# Side-chain swaps in a minibinder against a Fructobacillus DUF722 protein

This site on the DUF722 domain-containing protein from Fructobacillus posed a problem of mixed chemistry. Aromatic and aliphatic side chains lay among amides, acids and bases, so a binder had to cover greasy surface without stranding the polar groups beside it. The binder was a 65-residue pair of helices joined by a loop. Structures and effects alike came from computational assessment of the interface, not from experiment.

Target sequence: MADEIDRYFKACISGKIDALIKCRIKKLEEDTGSADENYGGGRVQNVNVAKNGIENRIIKKTDDWNIAQWNKDKWNVEQFMLTLTQHERQLILMRYRRKPYSWDKVAKELYKSKRQCYNDLKRIKQEFSEGAYWDPSFLWKTL

Starting binder, the first lead: SLADLEARLEALRQEVREIIRQVNEIHDNNPPGDKDAIARQDALIAELALVFQQVFPLKDQIDAQ

Computed backbone of the complex, before any changes:
Amino acid sequence: MADEIDRYFKACISGKIDALIKCRIKKLEEDTGSADENYGGGRVQNVNVAKNGIENRIIKKTDDWNIAQWNKDKWNVEQFMLTLTQHERQLILMRYRRKPYSWDKVAKELYKSKRQCYNDLKRIKQEFSEGAYWDPSFLWKTL
Amino acid sequence: SLADLEARLEALRQEVREIIRQVNEIHDNNPPGDKDAIARQDALIAELALVFQQVFPLKDQIDAQ
């Protein structure tokens, strides 16, 4: 069984949380009887422009508990990723994409041994677990 | 020295953790969509952006060592 941090990274990075949010929005629109999918559904979404890794970071606003929690989870992982070096970010993106790269491919792309890559991932996960980027009690209840 | 750079980075990481803790605390203690809570979070996120402006160059310096 993958540990909780692996599930959290996978959900946030592979696109699974984005799909959950999309499905939830559609469900909420169907439940309100709104066939109106037009502009102005009361949601505000800021566009971030990446330049040198410095940009405004916004938790998306909503009054739905599930969407608010999923947006918080994504935001926490995104802020954590900004504290990583470029190589560390590449490692995370390669291991937690929808179709993860094998350790052999990760090692090749990063010009490191598989042992070094695995040890780097272990260190990164430890750093995430020690910060305020997640609440373990909520993680068990939401993922 | 490298040790000095790493100590500065750790101090900045602690600032990042504290700001994120406060953002999450506001999220956890207020209903979704509460406009006053959102404004408080936005102010903290603006502070966070300023901290990251210090983090990114420092990480570049450390990586160049």

## Isoleucine in place of Arg13

Arg13, on the binder's first helix, formed a salt bridge with the target's Glu127. With isoleucine there, predicted binding was greatly reduced, and the starting design was kept. The mutant could not be placed reliably on the target, plausibly because a short hydrocarbon cannot pair with a carboxylate.

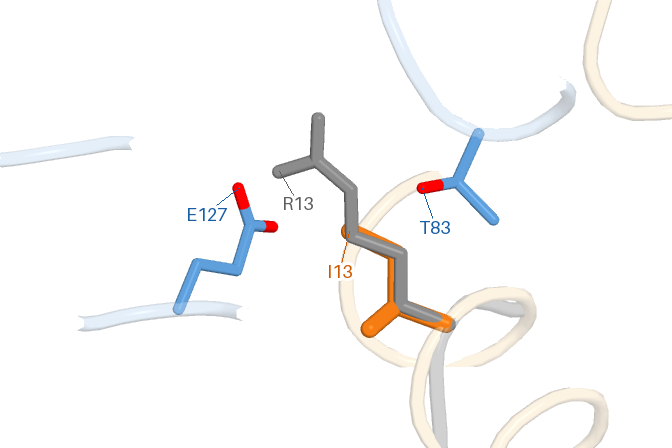
Isoleucine (orange) in place of Arg13 (gray), overlaid on the earlier pose, with target Thr83 and Glu127 (blue). Throughout, dashed lines are the polar contacts of just the one model drawn; the discussion ignores those that don't recur across predictions.

## Lysine in place of Asp63

Asp63, near the end of the binder's second helix, only grazed target Thr85. The swap to lysine was strongly disfavored by the calculation and was dropped. No dependable complex emerged. So slight a contact hardly explained this, although added positive charge may have suited this part of the target poorly.

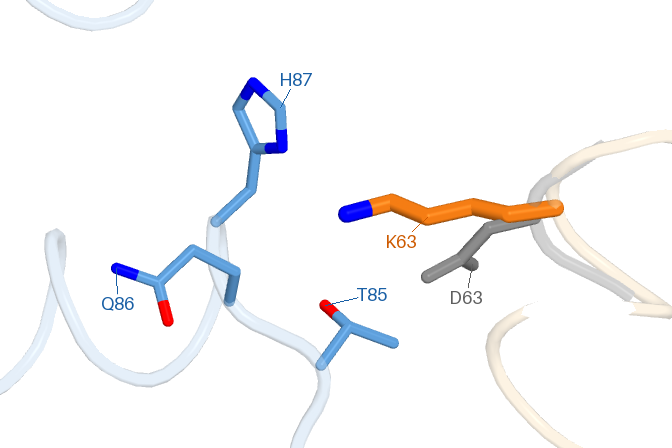
Lysine in place of Asp63, overlaid on the earlier pose, with target Thr85, Gln86 and His87.

## Valine in place of Ile20

Ile20, on the first helix, rested against the target's Trp75, Gln79 and Tyr133. Valine was expected to enhance affinity, and this mutant became the current lead. It kept the same partners, while binder Arg17 gained contact with target Tyr133. Trimming a carbon may have let the helix settle differently in this particular background.

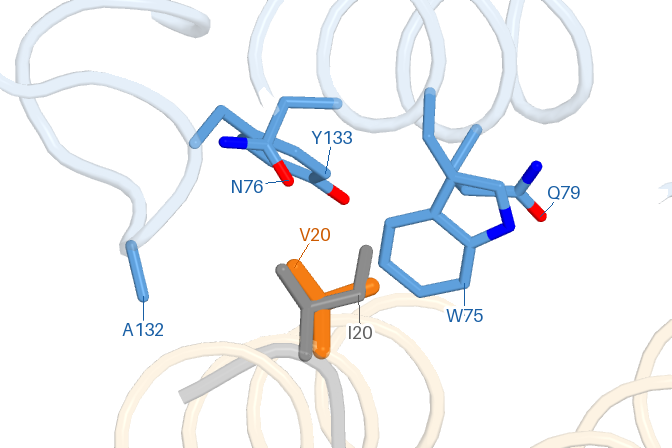
Valine in place of Ile20, with target Trp75, Gln79 and Tyr133.

## Leucine in place of Arg13

In the current lead, Arg13 touched target Thr83 as well as pairing with Glu127. Predicted affinity was far lower with leucine, so arginine stayed. The model found no convincing binding mode. Leucine suits helices better than isoleucine does, so their shared result pointed to the missing charge as the likelier cause.

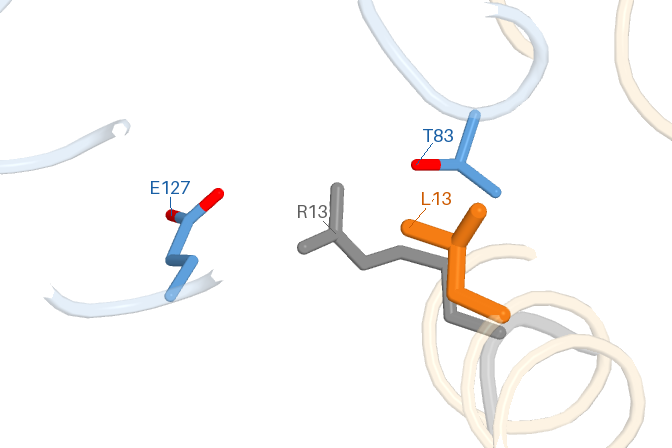
Leucine in place of Arg13, overlaid on the earlier pose, with target Thr83 and Glu127.

## Arginine in place of Asn24

Asn24, on the first helix, lay against target Lys72 and hydrogen-bonded to the target's Asn76 and Ala132 backbone. Arginine was expected to reduce affinity sharply and was not kept. Its placement was uncertain, but a long, charged side chain probably could not reproduce the bonds of a compact amide, especially beside a lysine.

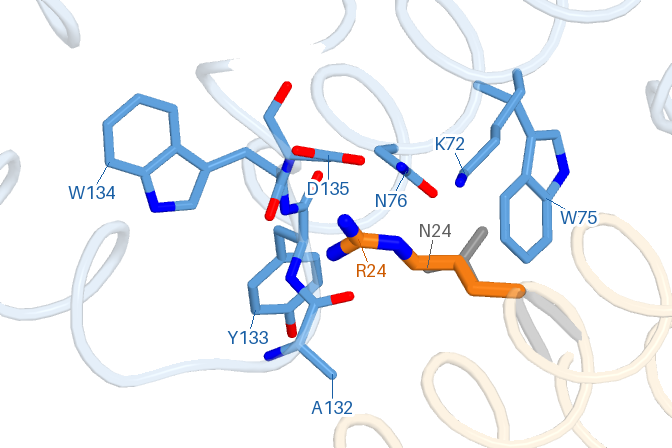
Arginine in place of Asn24, overlaid on the earlier pose, with target Lys72, Asn76 and Ala132.

## Tyrosine in place of Asp63

The current lead's Asp63 brushed target Thr85 and Gln86. Predicted binding was reduced with tyrosine, and aspartate remained. The ring just reached target His87, and binder Lys59 lost its packing against target Leu84. Taken with the lysine mutant, this suggested that a small acid suited the spot, where a target helix begins.

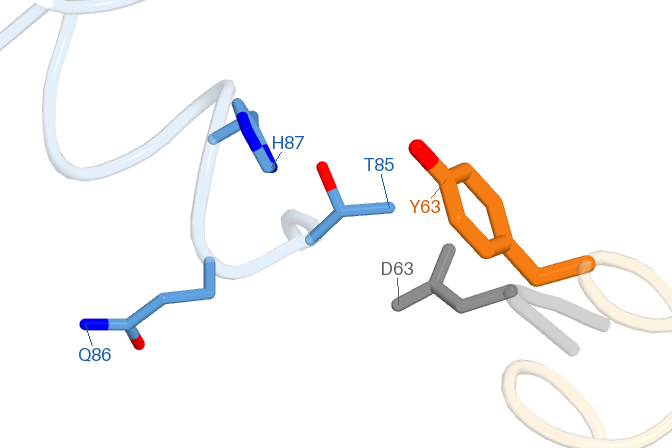
Tyrosine in place of Asp63, with target Thr85, Gln86 and His87.

## Glutamate in place of Val20

The binder's Val20 nestled among target Trp75, Gln79 and Tyr133. The calculation heavily disfavored glutamate, leaving the current lead as it was. No trustworthy arrangement was found. Burying a carboxylate against aromatic rings would probably cost it its surrounding water and offer little in return.

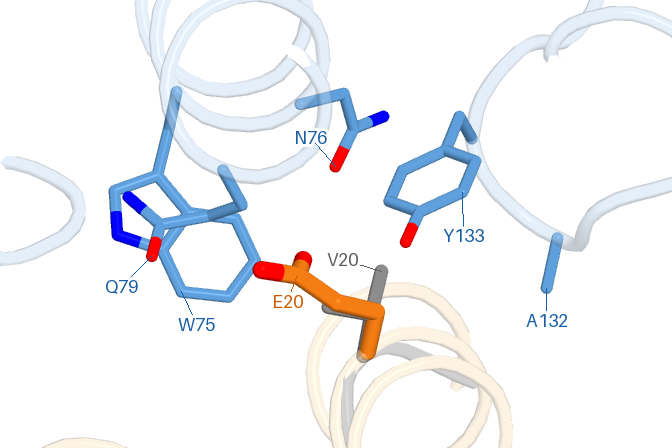
Glutamate in place of Val20, overlaid on the earlier pose, with target Trp75, Gln79 and Tyr133.

## Glutamate in place of Arg13

This swap reversed the charge of binder Arg13, which contacted target Thr83 and Glu127. Predicted affinity was much lower, and the mutant was set aside. It gave no reliable complex, presumably because an attractive pair had become a repulsive one.

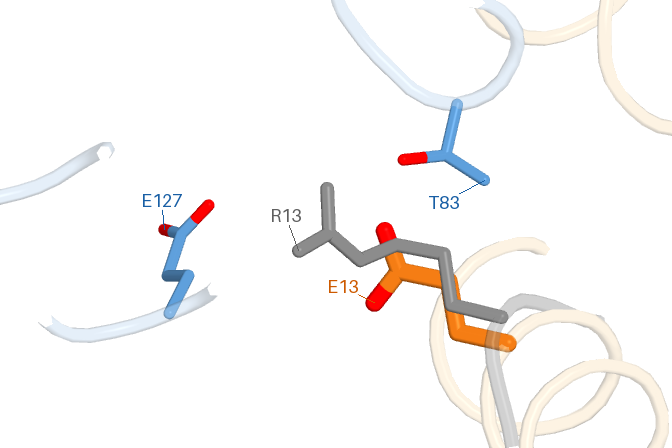
Glutamate in place of Arg13, overlaid on the earlier pose, with target Thr83 and Glu127.

## Glutamine in place of Phe52

Phe52, on the second helix, covered target Leu82 and Thr83. Glutamine was expected to reduce affinity, so phenylalanine stayed. The amide still touched Leu82 and hydrogen-bonded to the target's Gln79 backbone. However, binder Arg17 lost target Tyr133, and binder Ile38 and Asp42 both lost target Lys61. The new bond apparently did not repay the lost packing and salt bridge.

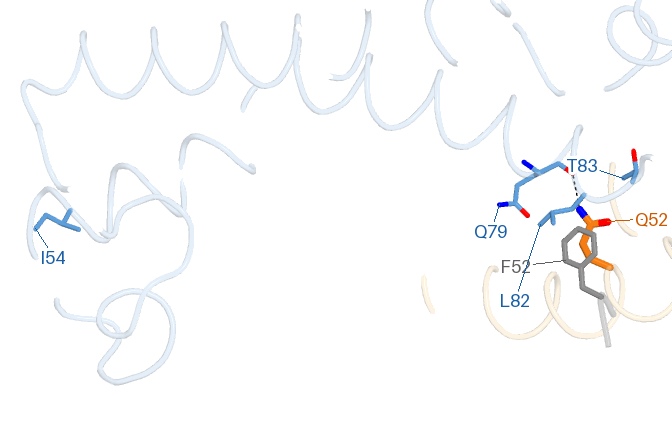
Glutamine in place of Phe52, with target Gln79, Leu82 and Thr83.

## Lysine in place of Arg13

Binder Arg13, lying against target Thr83 and paired with Glu127, was next changed to lysine. Predicted binding was improved, and the current lead now carried Lys13 with Val20. Lysine preserved both interactions, and binder His27 gained a hydrogen bond to target Gln69. Positive charge appeared to be the requirement here, while lysine's advantage over arginine may have come from a small shift in fit.

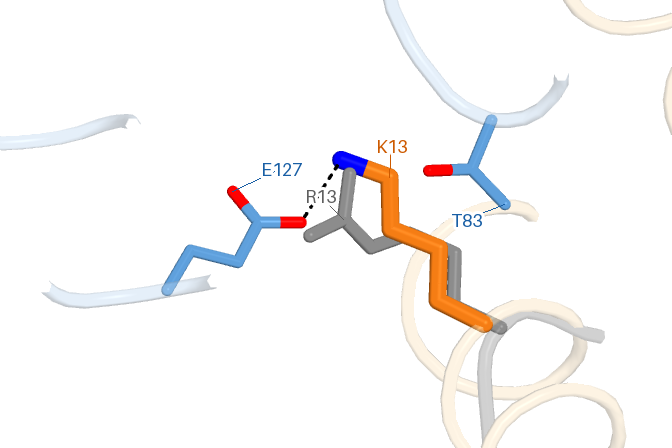
Lysine in place of Arg13, with target Thr83 and Glu127.

## Asparagine in place of Asp28 and isoleucine in place of Lys59

Asp28, on the first helix, formed a salt bridge with target Lys72. Lys59, on the second, touched target Thr83 and Leu84 and hydrogen-bonded to the target backbone at Leu82 and Leu84. The double mutant, with asparagine at 28 and isoleucine at 59, was favored by the calculation and became the current lead.

Asn28 only skimmed target Lys72 and Asp135, Ile59 leaned on target Thr83, and binder Asn24 no longer packed against Lys72. These contacts, mostly losses, did not explain the gain, and neither swap could be credited alone.

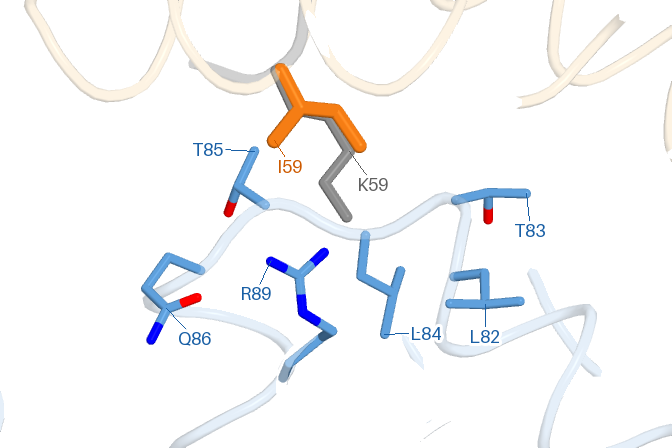
Isoleucine in place of Lys59, with the old binder overlaid on the new pose, beside target Leu82, Thr83 and Leu84.

## Tyrosine in place of Phe56

Phe56, on the second helix, sat against target Lys51 and Leu82. With tyrosine, predicted binding was essentially unchanged, and the current lead stood. The ring kept Leu82 and traded Lys51 for packing and a hydrogen bond with target Arg57, while binder Arg17 gained a salt bridge to target Glu127. The new polar contacts may only have offset the cost of shedding water.

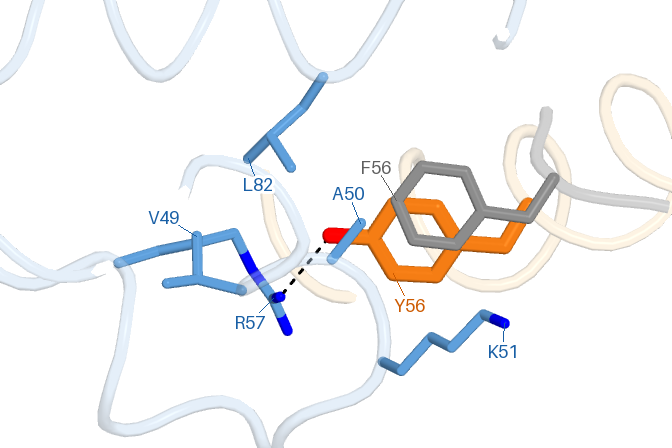
Tyrosine in place of Phe56, with target Lys51, Arg57 and Leu82.

## Tryptophan in place of Phe52

This swap enlarged the binder ring that lay over target Leu82 and Thr83. The calculation had no clear preference, so Phe52 was retained. Tryptophan kept those partners and reached target Arg57 and Gln79, but binder Leu48 lost its own contact with Gln79. The extra bulk seemed mainly to redistribute packing.

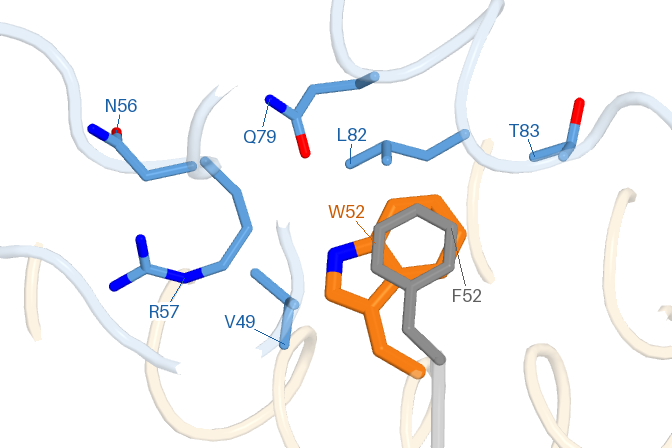
Tryptophan in place of Phe52, with target Arg57, Gln79, Leu82 and Thr83.

## Serine in place of Ala49

Ala49, on the second helix, made only glancing contact with target Val47. Predicted affinity was about the same with serine, which was not adopted. Serine just reached target Asn56, so the position probably engaged the target too lightly for a hydroxyl to matter.

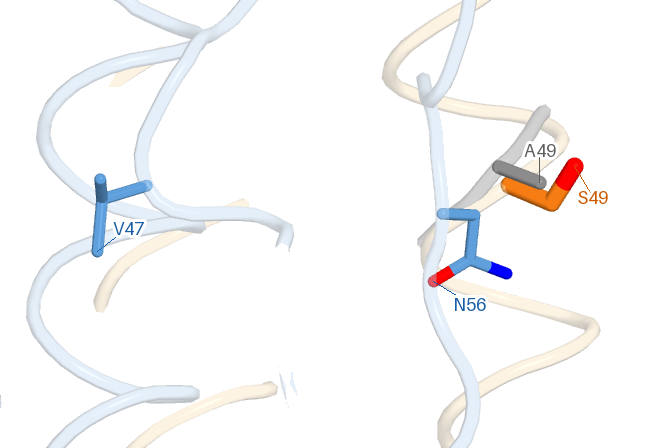
Serine in place of Ala49, with target Val47 and Asn56.

## Isoleucine in place of Val20

This mutant restored the starting residue where binder Val20 met target Trp75, Gln79 and Tyr133. Predicted binding was little changed, and valine stayed. Isoleucine kept those contacts and added target Ala132, while binder Phe56 gained target Ala50. Valine's earlier advantage thus seemed to depend on the rest of the sequence, with either branched hydrocarbon fitting here.

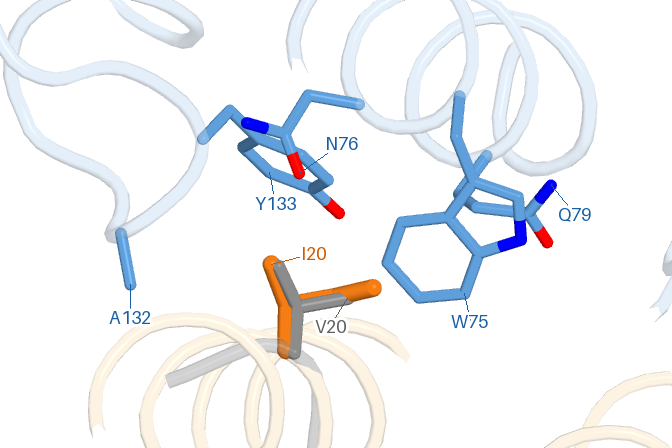
Isoleucine in place of Val20, with target Trp75, Gln79, Ala132 and Tyr133.

## Glutamine in place of Asn24

The current lead's Asn24 hydrogen-bonded to target Asn76 and the Ala132 backbone. Glutamine was expected to leave affinity much as it was and was not carried forward. It kept the bond to Asn76 and exchanged Ala132 for target Lys72. Unlike arginine, a slightly longer neutral amide could apparently still find suitable partners.

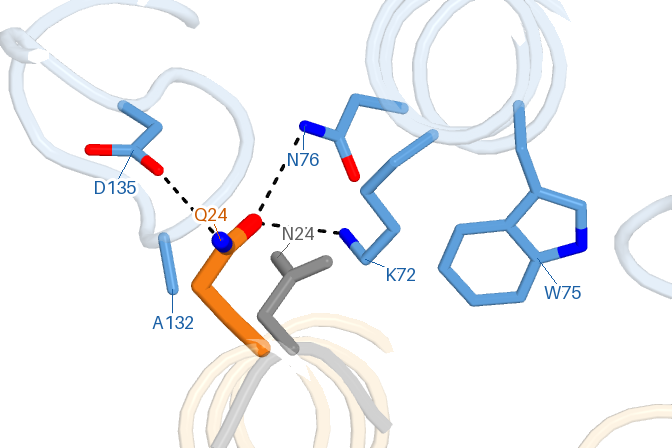
Glutamine in place of Asn24, with target Lys72, Asn76 and Ala132.

## Arginine in place of Ile45 and methionine in place of Phe52

On the second helix, Ile45 touched target Ile58, Ile59 and Trp75, and Phe52 touched target Leu82 and Thr83. With arginine at 45 and methionine at 52, predicted binding was roughly unchanged, and the current lead was kept.

Arg45 scarcely reached Trp75, and Met52 retained only Leu82. Binder Ile38 and Asp42 lost target Lys61, while binder Arg17 gained a salt bridge to target Glu127. The contacts did not clearly explain why these losses were tolerated, and the effects of the swaps could not be separated.

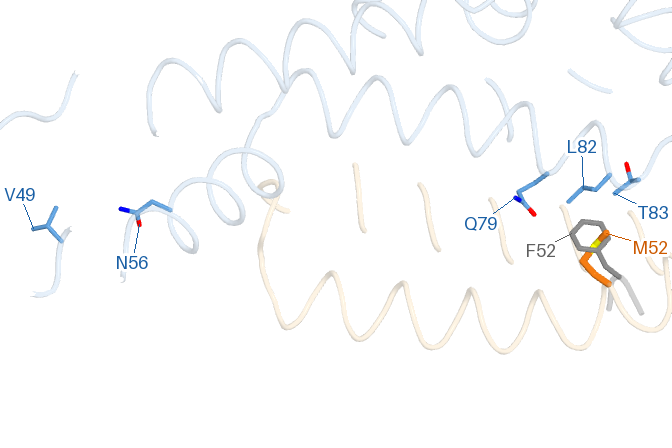
Methionine in place of Phe52, with target Gln79, Leu82 and Thr83.

## The final design

The best design overall carried lysine in place of Arg13, valine in place of Ile20, asparagine in place of Asp28 and isoleucine in place of Lys59. Its predicted binding was greatly improved over the start, and its interface was modelled with confidence.

Final binder sequence: SLADLEARLEALKQEVREIVRQVNEIHNNNPPGDKDAIARQDALIAELALVFQQVFPLIDQIDAQ

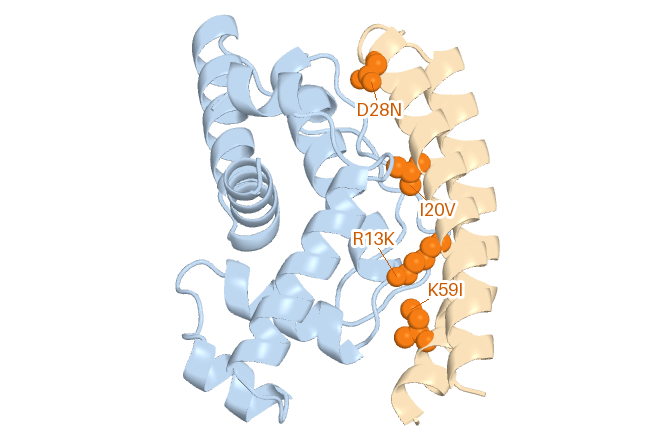
The final complex, with the target pale blue, the binder pale orange and the side chains that differ from the start as orange spheres.

## What this target wanted from a binder

On the binder's first helix, the predictions favored a positive charge at 13, preferably lysine, facing target Glu127. They favored valine or isoleucine at 20, against target Trp75 and Tyr133, and a neutral amide at 24, bonded to target Asn76.

On the second helix, they favored a large nonpolar side chain at 52, over target Leu82, and aspartate at 63, which in the final model hydrogen-bonded to the backbone of target Gln86. Phenylalanine and tyrosine served about equally at 56, as did alanine and serine at 49. Binder Asn28 and Ile59 were favored as a pair.

The predictions argued against aliphatic or acidic residues at 13, an acid at 20, arginine at 24, glutamine at 52, and lysine or tyrosine at 63. Matching charge and polarity at these positions counted for more in the calculations than adding bulk or further contacts.